# Shaping a minibinder for a bacterial UPF0235 protein

The target was the bacterial UPF0235 protein UR30_C0007G0024: MLEKLKNHLASNSPTYLRVKVIPKSTKTEIVEILDDETIKIRLNAAPEKGKANIELIAYLSKTFKIPKNNITIISGHATPLKLIKII

The starting design was a 94-residue helical minibinder: SSLAERERERQRARDIEIALGFIVPELRSSDDVDELIALIEDDLFGLDGFHSLSEERRRRLYEIVERRIESAPASQRRRLRDAFRSGLERFARQ

In silico complex, binder last:
Amino acid sequence: MLEKLKNHLASNSPTYLRVKVIPKSTKTEIVEILDDETIKIRLNAAPEKGKANIELIAYLSKTFKIPKNNITIISGHATPLKLIKII
Amino acid sequence: SSLAERERERQRARDIEIALGFIVPELRSSDDVDELIALIEDDLFGLDGFHSLSEERRRRLYEIVERRIESAPASQRRRLRDAFRSGLERFARQ
Repeated sequence: MLEKLKNHLASNSPTYLRVKVIPKSTKTEIVEILDDETIKIRLNAAPEKGKANIELIAYLSKTFKIPKNNITIISGHATPLKLIKII
Repeated sequence: SSLAERERERQRARDIEIALGFIVPELRSSDDVDELIALIEDDLFGLDGFHSLSEERRRRLYEIVERRIESAPASQRRRLRDAFRSGLERFARQ
């Protein structure tokens, strides 16, 4: 699951991810990848969009070893379902 | 303009198309009024490059929003119309 996503990101640029966030969790982690390829991620962050978005970008950067500047939320800044561009 | 500038413009246009392909289906399928308000106010009217779309294209997007509002439960329509009106008013001031 996670390894396939890591391999895809290493081989493809740009990649666009559908991410659904679940805030107010005790841990930041990928929970599952749904049938429509939406990646569910719980966030140890308050629901305020600025804080959740900062935590999400930091988590993706650390997990996939991608510079934060290469990760952009292009839609869904204020909603749980987000469109993420990774280059 | 330079080749690098032309490539950045092409990528921006591609990002806009991908973002609209994300936003429009969510407008049609979401039944959460708070999500719909955010899709209208933040994602559609806040889209980087929304003002660069043609007037005809923006008109067609507005028709999609209006149809979604008309299909919404009556209890939600006023809030959705207020969000749409607010977005239109802000855009008109630019």

The site spanned target strands carrying Tyr16, Arg18, Ile74, Ser75, Leu81, Leu83 and Lys85, plus the loop from Gly76 to Thr79. The binder's first helix lay across the strands, and its second reached the loop. All structures and binding effects here were predicted from computer models, not measured.

## 1. I18V

Binder Ile18, on the first helix, rested against target Tyr16. With valine there, predicted affinity was higher than the starting design's, and the mutation was kept.

Val18 touched both Tyr16 and Leu83 on the target. The shorter side chain may have let the helix settle more snugly.

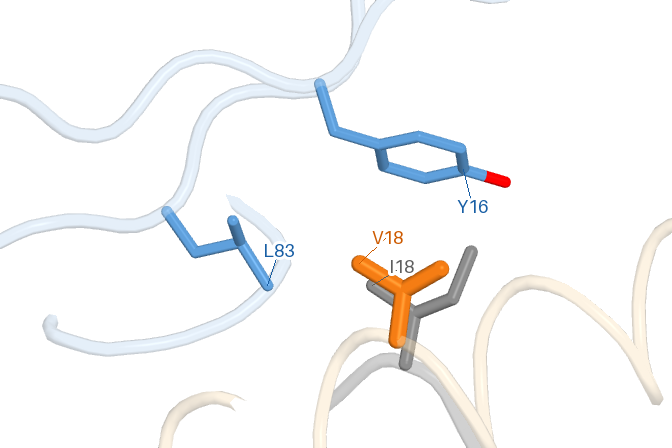
I18V near target Tyr16 and Leu83, with the old side chain gray, the new one orange and target residues blue. These views use one predicted model apiece and draw its polar contacts as dashes; the text counts only contacts that most of the models share.

## 2. I23H

Binder Ile23 only grazed target Ser75. In terms of predicted binding, I23H was a large step backward from the best design so far.

The variant could not be placed confidently on the target. Ile23 may support the binder's own packing, which a polar ring could disturb.

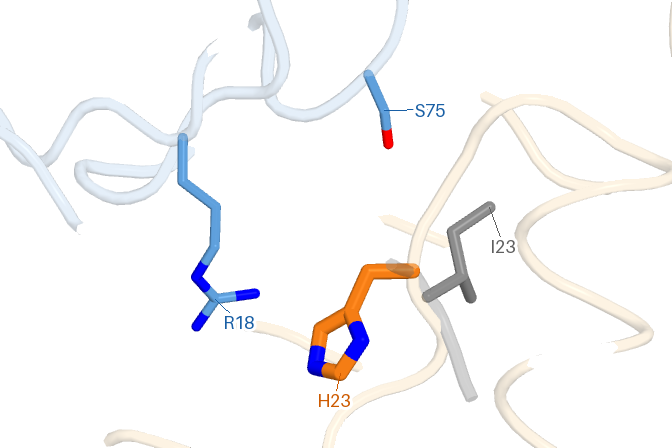
I23H laid onto the earlier pose, near target Arg18 and Ser75.

## 3. D43N

Binder Asp43, on the second helix, hydrogen-bonded to target Ser75 and the Gly76 backbone. For D43N, binding was expected to be weaker than for the best design so far.

Asn43 bonded to target Ser75, Thr79 and Leu81 but lost Gly76, while binder Val18 and Phe22 gave up some packing. The rearranged bonds may have pulled the first helix out of position.

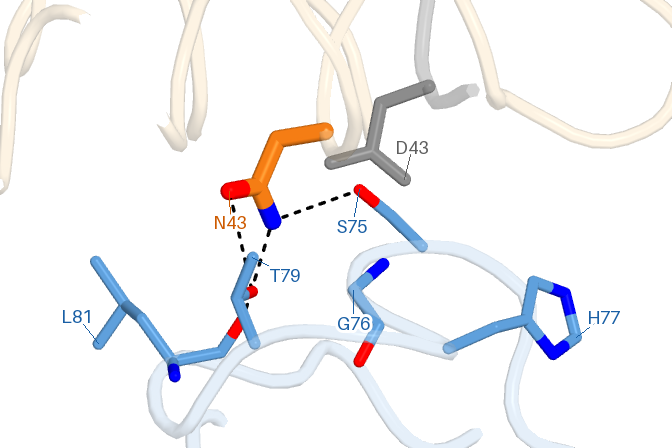
D43N near target Ser75, Gly76, Thr79 and Leu81.

## 4. A19I and E35Q

Binder Ala19 scarcely reached target Leu83, and Glu35, on the second helix, brushed target Thr79 and Pro80. The pair raised predicted affinity, and both mutations were carried forward.

Ile19 packed against target Ile74 and Ser75, and Gln35 against Thr79. Either new contact could have helped.

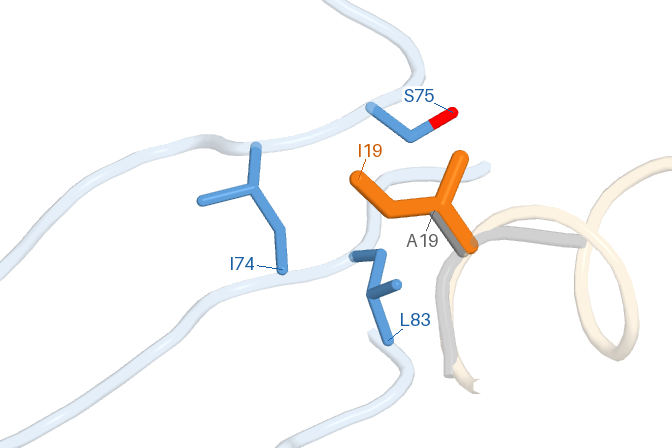
A19I near target Ile74, Ser75 and Leu83.

## 5. I19A

This design kept Gln35 but removed the isoleucine touching target Ile74 and Ser75. In modelled binding, it was a step backward.

Ala19 again only skimmed target Leu83. The reversal showed that Ile19 contributed in its own right, probably by filling space alanine left empty.

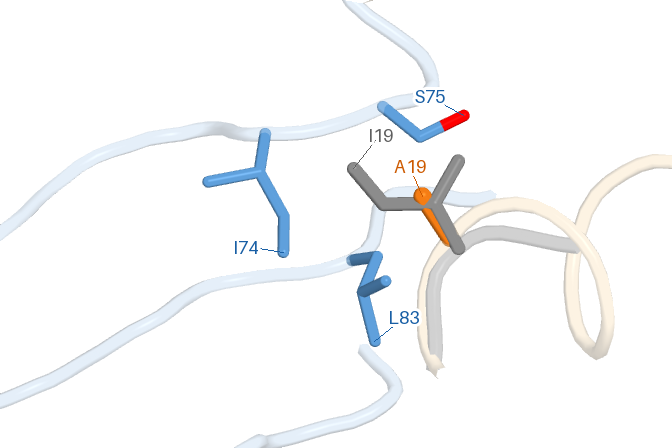
I19A near target Ile74, Ser75 and Leu83.

## 6. Q11V, I19W, E26Y and D43S

Binder Gln11 hydrogen-bonded to target Tyr16, and Asp43 to Ser75 and Gly76. Binder Ile19 lay against target Ile74 and Ser75, and Glu26 against Leu81. With all four replaced, binding was expected to be far weaker.

Tyr26 gained hydrogen bonds to target Asp36 and Thr38, and Trp19 to Ser75, but Val11 and Ser43 hardly reached the target. The new bonds apparently could not offset lost contacts or tryptophan's bulk.

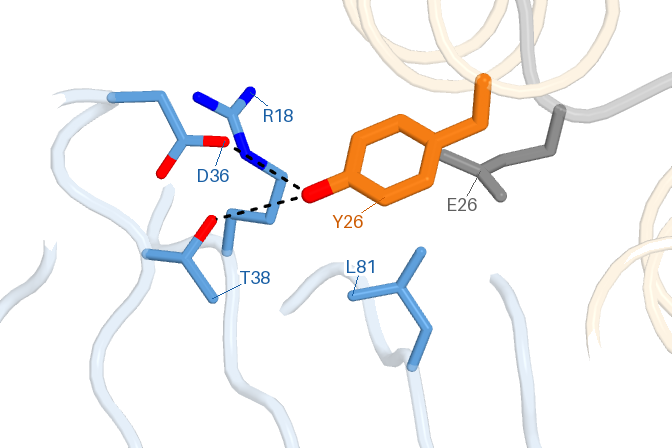
E26Y near target Arg18, Asp36, Thr38 and Leu81.

## 7. V18R and E26D

Binder Val18 sat against target Tyr16 and Leu83, and Glu26 against Leu81. This variant's predicted affinity was far lower than that of the best design so far.

No reliable pose emerged. A long, charged arginine plausibly fitted that hydrophobic patch poorly, though its effect was not isolated.

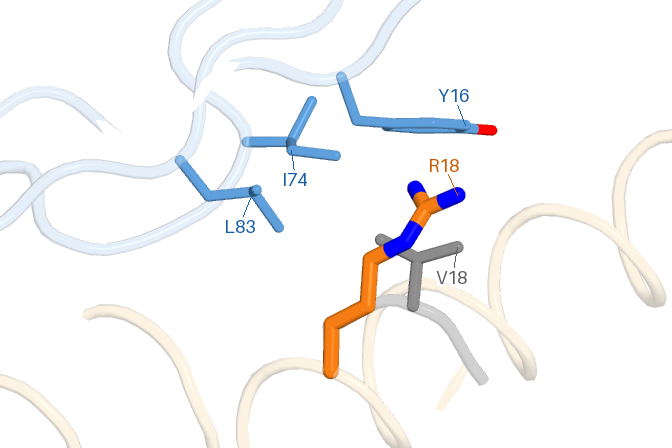
V18R laid onto the earlier pose, near target Tyr16, Ile74 and Leu83.

## 8. Q11M, D15L, V18I and A38R

Binder Gln11 and Asp15 hydrogen-bonded to target Tyr16, and Asp15 also formed a salt bridge with Lys85. Binder Val18 touched target Tyr16 and Leu83, while Ala38 grazed Ala78 and Thr79. For predicted binding, the combination was a major setback.

The pose was too uncertain to reveal a cause. One suspect is D15L, since leucine can make neither of aspartate's polar interactions.

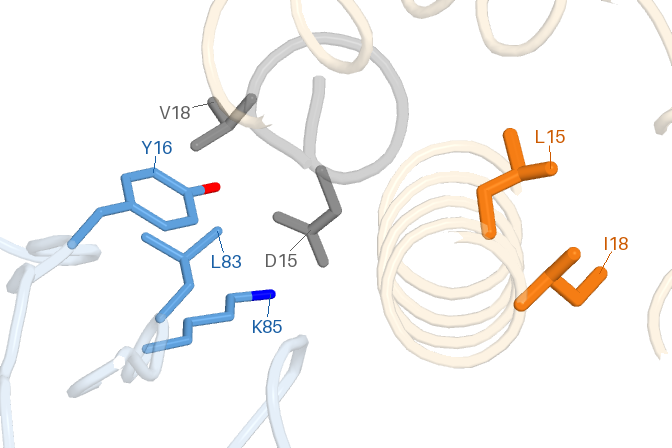
D15L and V18I laid onto the earlier pose, near target Tyr16, Leu83 and Lys85.

## 9. Q11E

Binder Gln11 made a hydrogen bond to target Tyr16. For Q11E, expected binding was on par with the best design so far, which stayed unchanged.

Glu11 formed a salt bridge with target Lys85 instead, apparently an even trade.

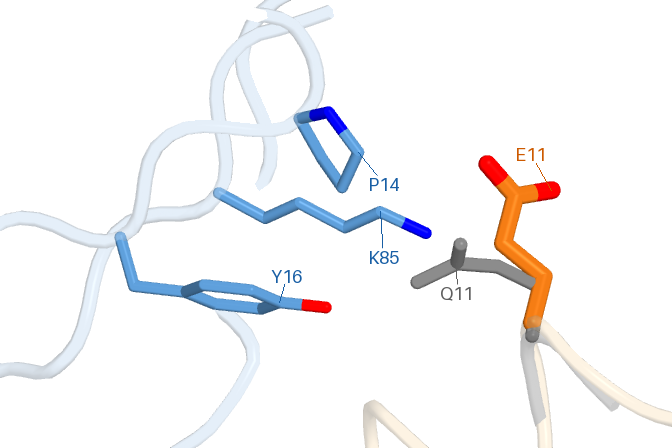
Q11E near target Pro14, Tyr16 and Lys85.

## 10. Q11M and F22Y

Binder Gln11 bonded to target Tyr16, while Phe22 nestled among target Arg18, Ser75, Leu81, Lys82 and Leu83. Predicted affinity for the double mutant was much lower.

Met11 traded the hydrogen bond for contact with target Pro14. Tyr22 bonded to the target's Leu81 backbone but lost Lys82. Burying a hydroxyl may have been costly, although either mutation could be responsible.

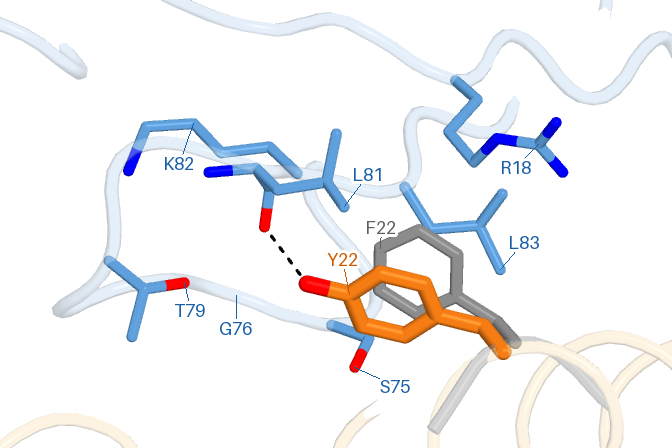
F22Y near target Arg18, Ser75, Leu81, Lys82 and Leu83.

## 11. E7A

Binder Glu7, early in the first helix, had no lasting contact with the target. In predicted binding, E7A was neither a gain nor a loss, and it was not kept.

Ala7 also stayed clear of the target, which likely explains the indifference.

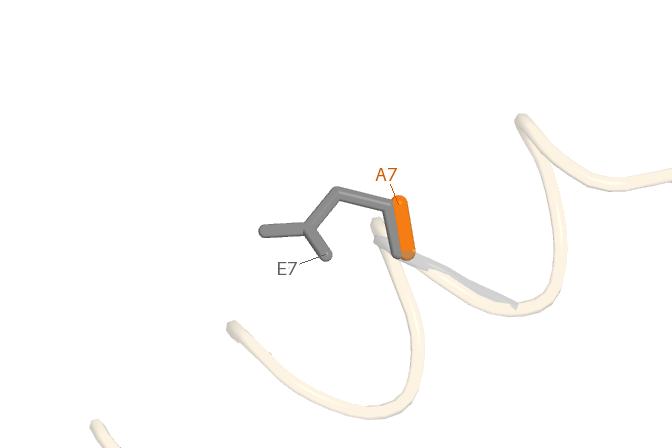
E7A, with no target residue close enough to draw.

## 12. Q11E, V18A, E26R and F91V

Binder Gln11 bonded to target Tyr16, Val18 touched Tyr16 and Leu83, and Glu26 touched Leu81. Phe91, on the binder's fourth helix, made no steady target contact. This variant was expected to bind more weakly.

Glu11 paired with target Lys85 and Arg26 bonded to Thr79, but Ala18 no longer reached Leu83. Alanine may have been too small, though the other mutations cloud the picture.

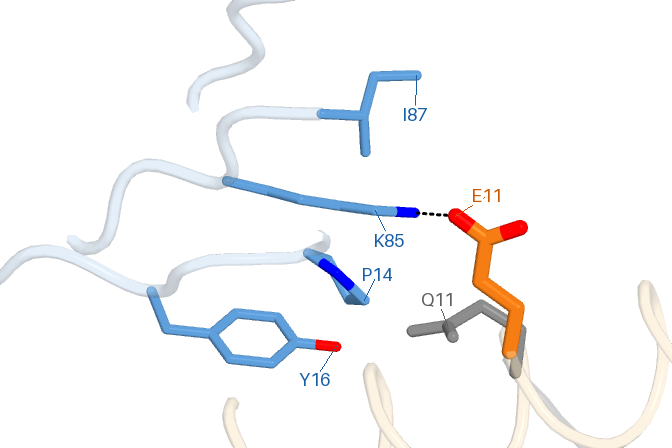
Q11E near target Pro14, Tyr16, Lys85 and Ile87.

## 13. F22R

Binder Phe22 covered the target patch around Leu81 and Leu83. With arginine in its place, computed affinity was far lower.

Arg22 hydrogen-bonded to target Ser75, Thr79 and the Leu81 backbone, but lost packing against target Arg18, Lys82 and Leu83. Polar bonds seemed a poor substitute for the ring's broad nonpolar contact.

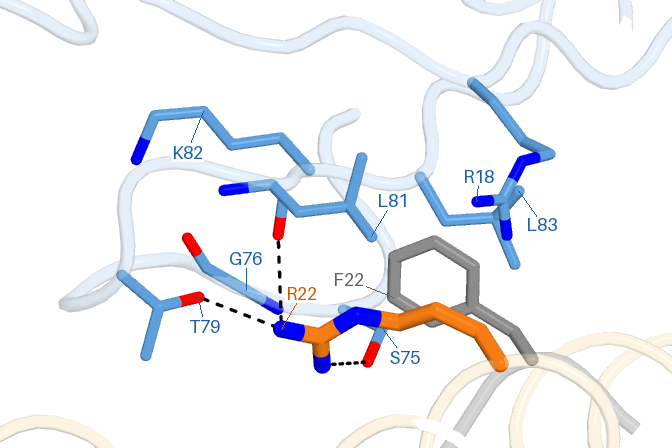
F22R near target Arg18, Ser75, Thr79, Leu81 and Leu83.

## 14. I19W

Binder Ile19 fitted against target Ile74 and Ser75. In modelled binding, I19W was a large step backward.

Despite its size, Trp19 made only glancing contact with those residues and target Leu83. With alanine also disfavored, this position seemed to need an intermediate size.

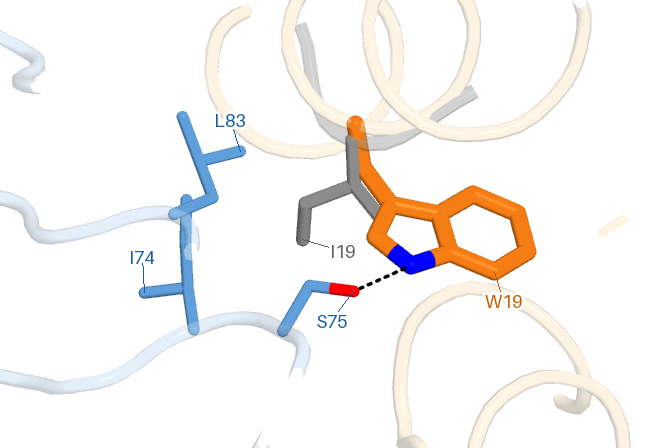
I19W near target Ile74, Ser75 and Leu83.

## 15. Q11Y, I19V, I23S and D42K

Binder Gln11 bonded to target Tyr16, and Ile19 touched Ile74 and Ser75. Binder Ile23 and Asp42 brushed target Ser75 and Ala78, respectively. Expected binding for this variant was far weaker.

There was no dependable pose to explain why. Both designs that made position 23 polar ended this way, hinting at a structural role for Ile23.

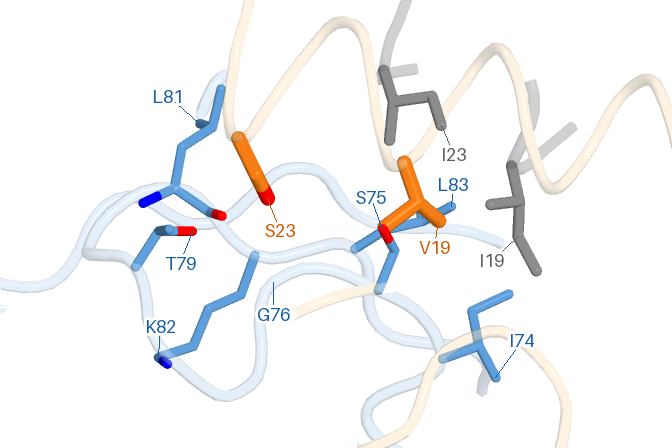
I19V and I23S laid onto the earlier pose, near target Ile74, Ser75, Leu81 and Leu83.

## 16. Q11E, V18I, E26D and D43N

Binder Gln11 bonded to target Tyr16, and Asp43 to Ser75 and Gly76. Binder Val18 met target Tyr16 and Leu83, and Glu26 met Leu81. Together, the mutations left predicted affinity much lower.

Glu11 and Asp26 formed salt bridges with target Lys85 and Arg18, but Ile18 lost target Leu83, and Asn43 lost Gly76. Ile18 and Asn43 had each fared worse in single comparisons, making them likely contributors.

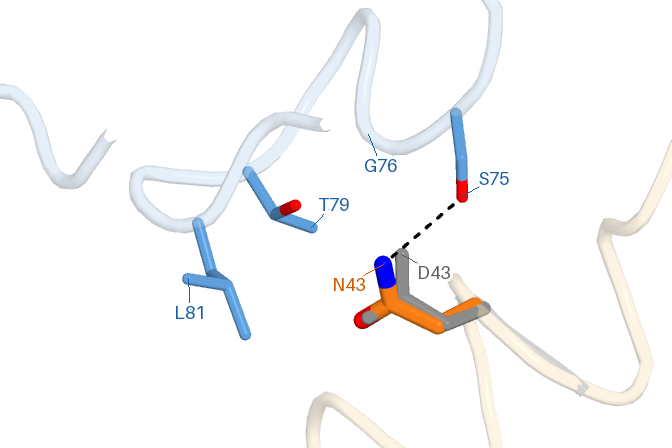
D43N near target Ser75, Gly76, Thr79 and Leu81, with the old binder laid onto the new pose.

## 17. Q11E, E26Q, H51A and A74G

Binder Gln11 bonded to target Tyr16, and Glu26 leaned on Leu81. Neither His51, in a binder loop, nor Ala74, on its fourth helix, steadily touched the target. In predicted binding, this design improved on the best so far, and all four mutations were kept.

Glu11 paired with target Lys85, and Gln26 stayed against Leu81. Since Q11E alone had been neutral, these contacts did not explain the gain.

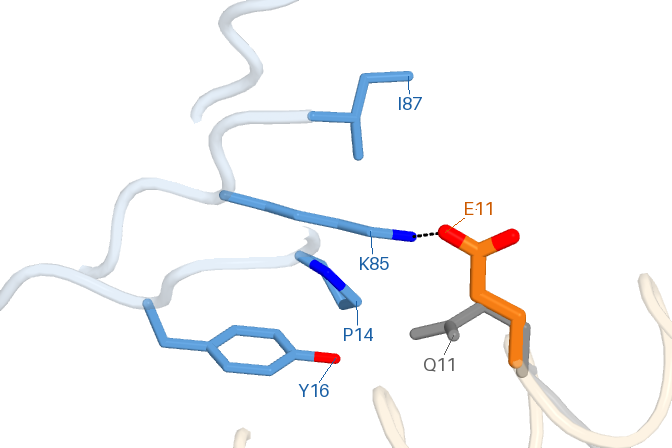
Q11E near target Pro14, Tyr16, Lys85 and Ile87.

## What this target wants from a binder

Design 17 was the best overall: SSLAERERERERARDIEVILGFIVPQLRSSDDVDQLIALIEDDLFGLDGFASLSEERRRRLYEIVERRIESAPGSQRRRLRDAFRSGLERFARQ

It carried Q11E, I18V, A19I, E26Q, E35Q, H51A and A74G. Its interface was modelled with confidence, and its predicted binding was far better than the starting design's.

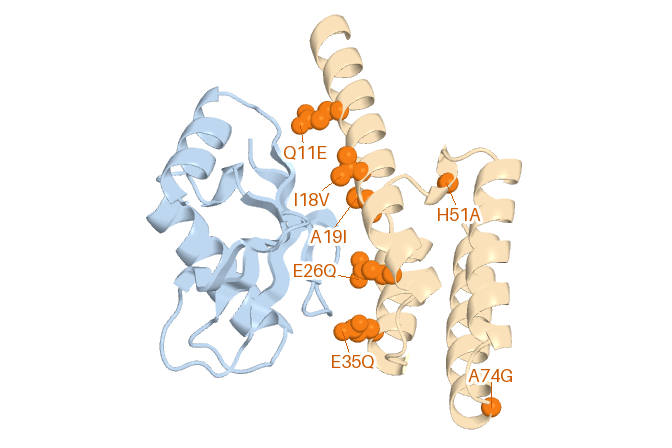
The final complex, with the target pale blue, the binder pale orange and mutated side chains as orange spheres.

The predictions favor a closely fitted hydrophobic face on the binder's first helix: compact Val18 against target Tyr16 and Leu83, medium-sized Ile19 against Ile74 and Ser75, and aromatic Phe22 over Leu81 and Leu83.

Around that face, they favor acidic side chains: binder Asp43 bonding to target Ser75 and Gly76, and probably Asp15, never mutated alone, engaging Tyr16 and Lys85. Binder position 11 accepts glutamine or glutamate. Glutamines fit at 26 and 35, though neither was shown to help individually.

The predictions argue against shrinking position 19 to alanine or enlarging it to tryptophan, swapping Asp43 for asparagine, and placing polar or charged residues at 22, 23 and probably 18. Extra hydrogen bonds did not rescue designs that gave up the central packing.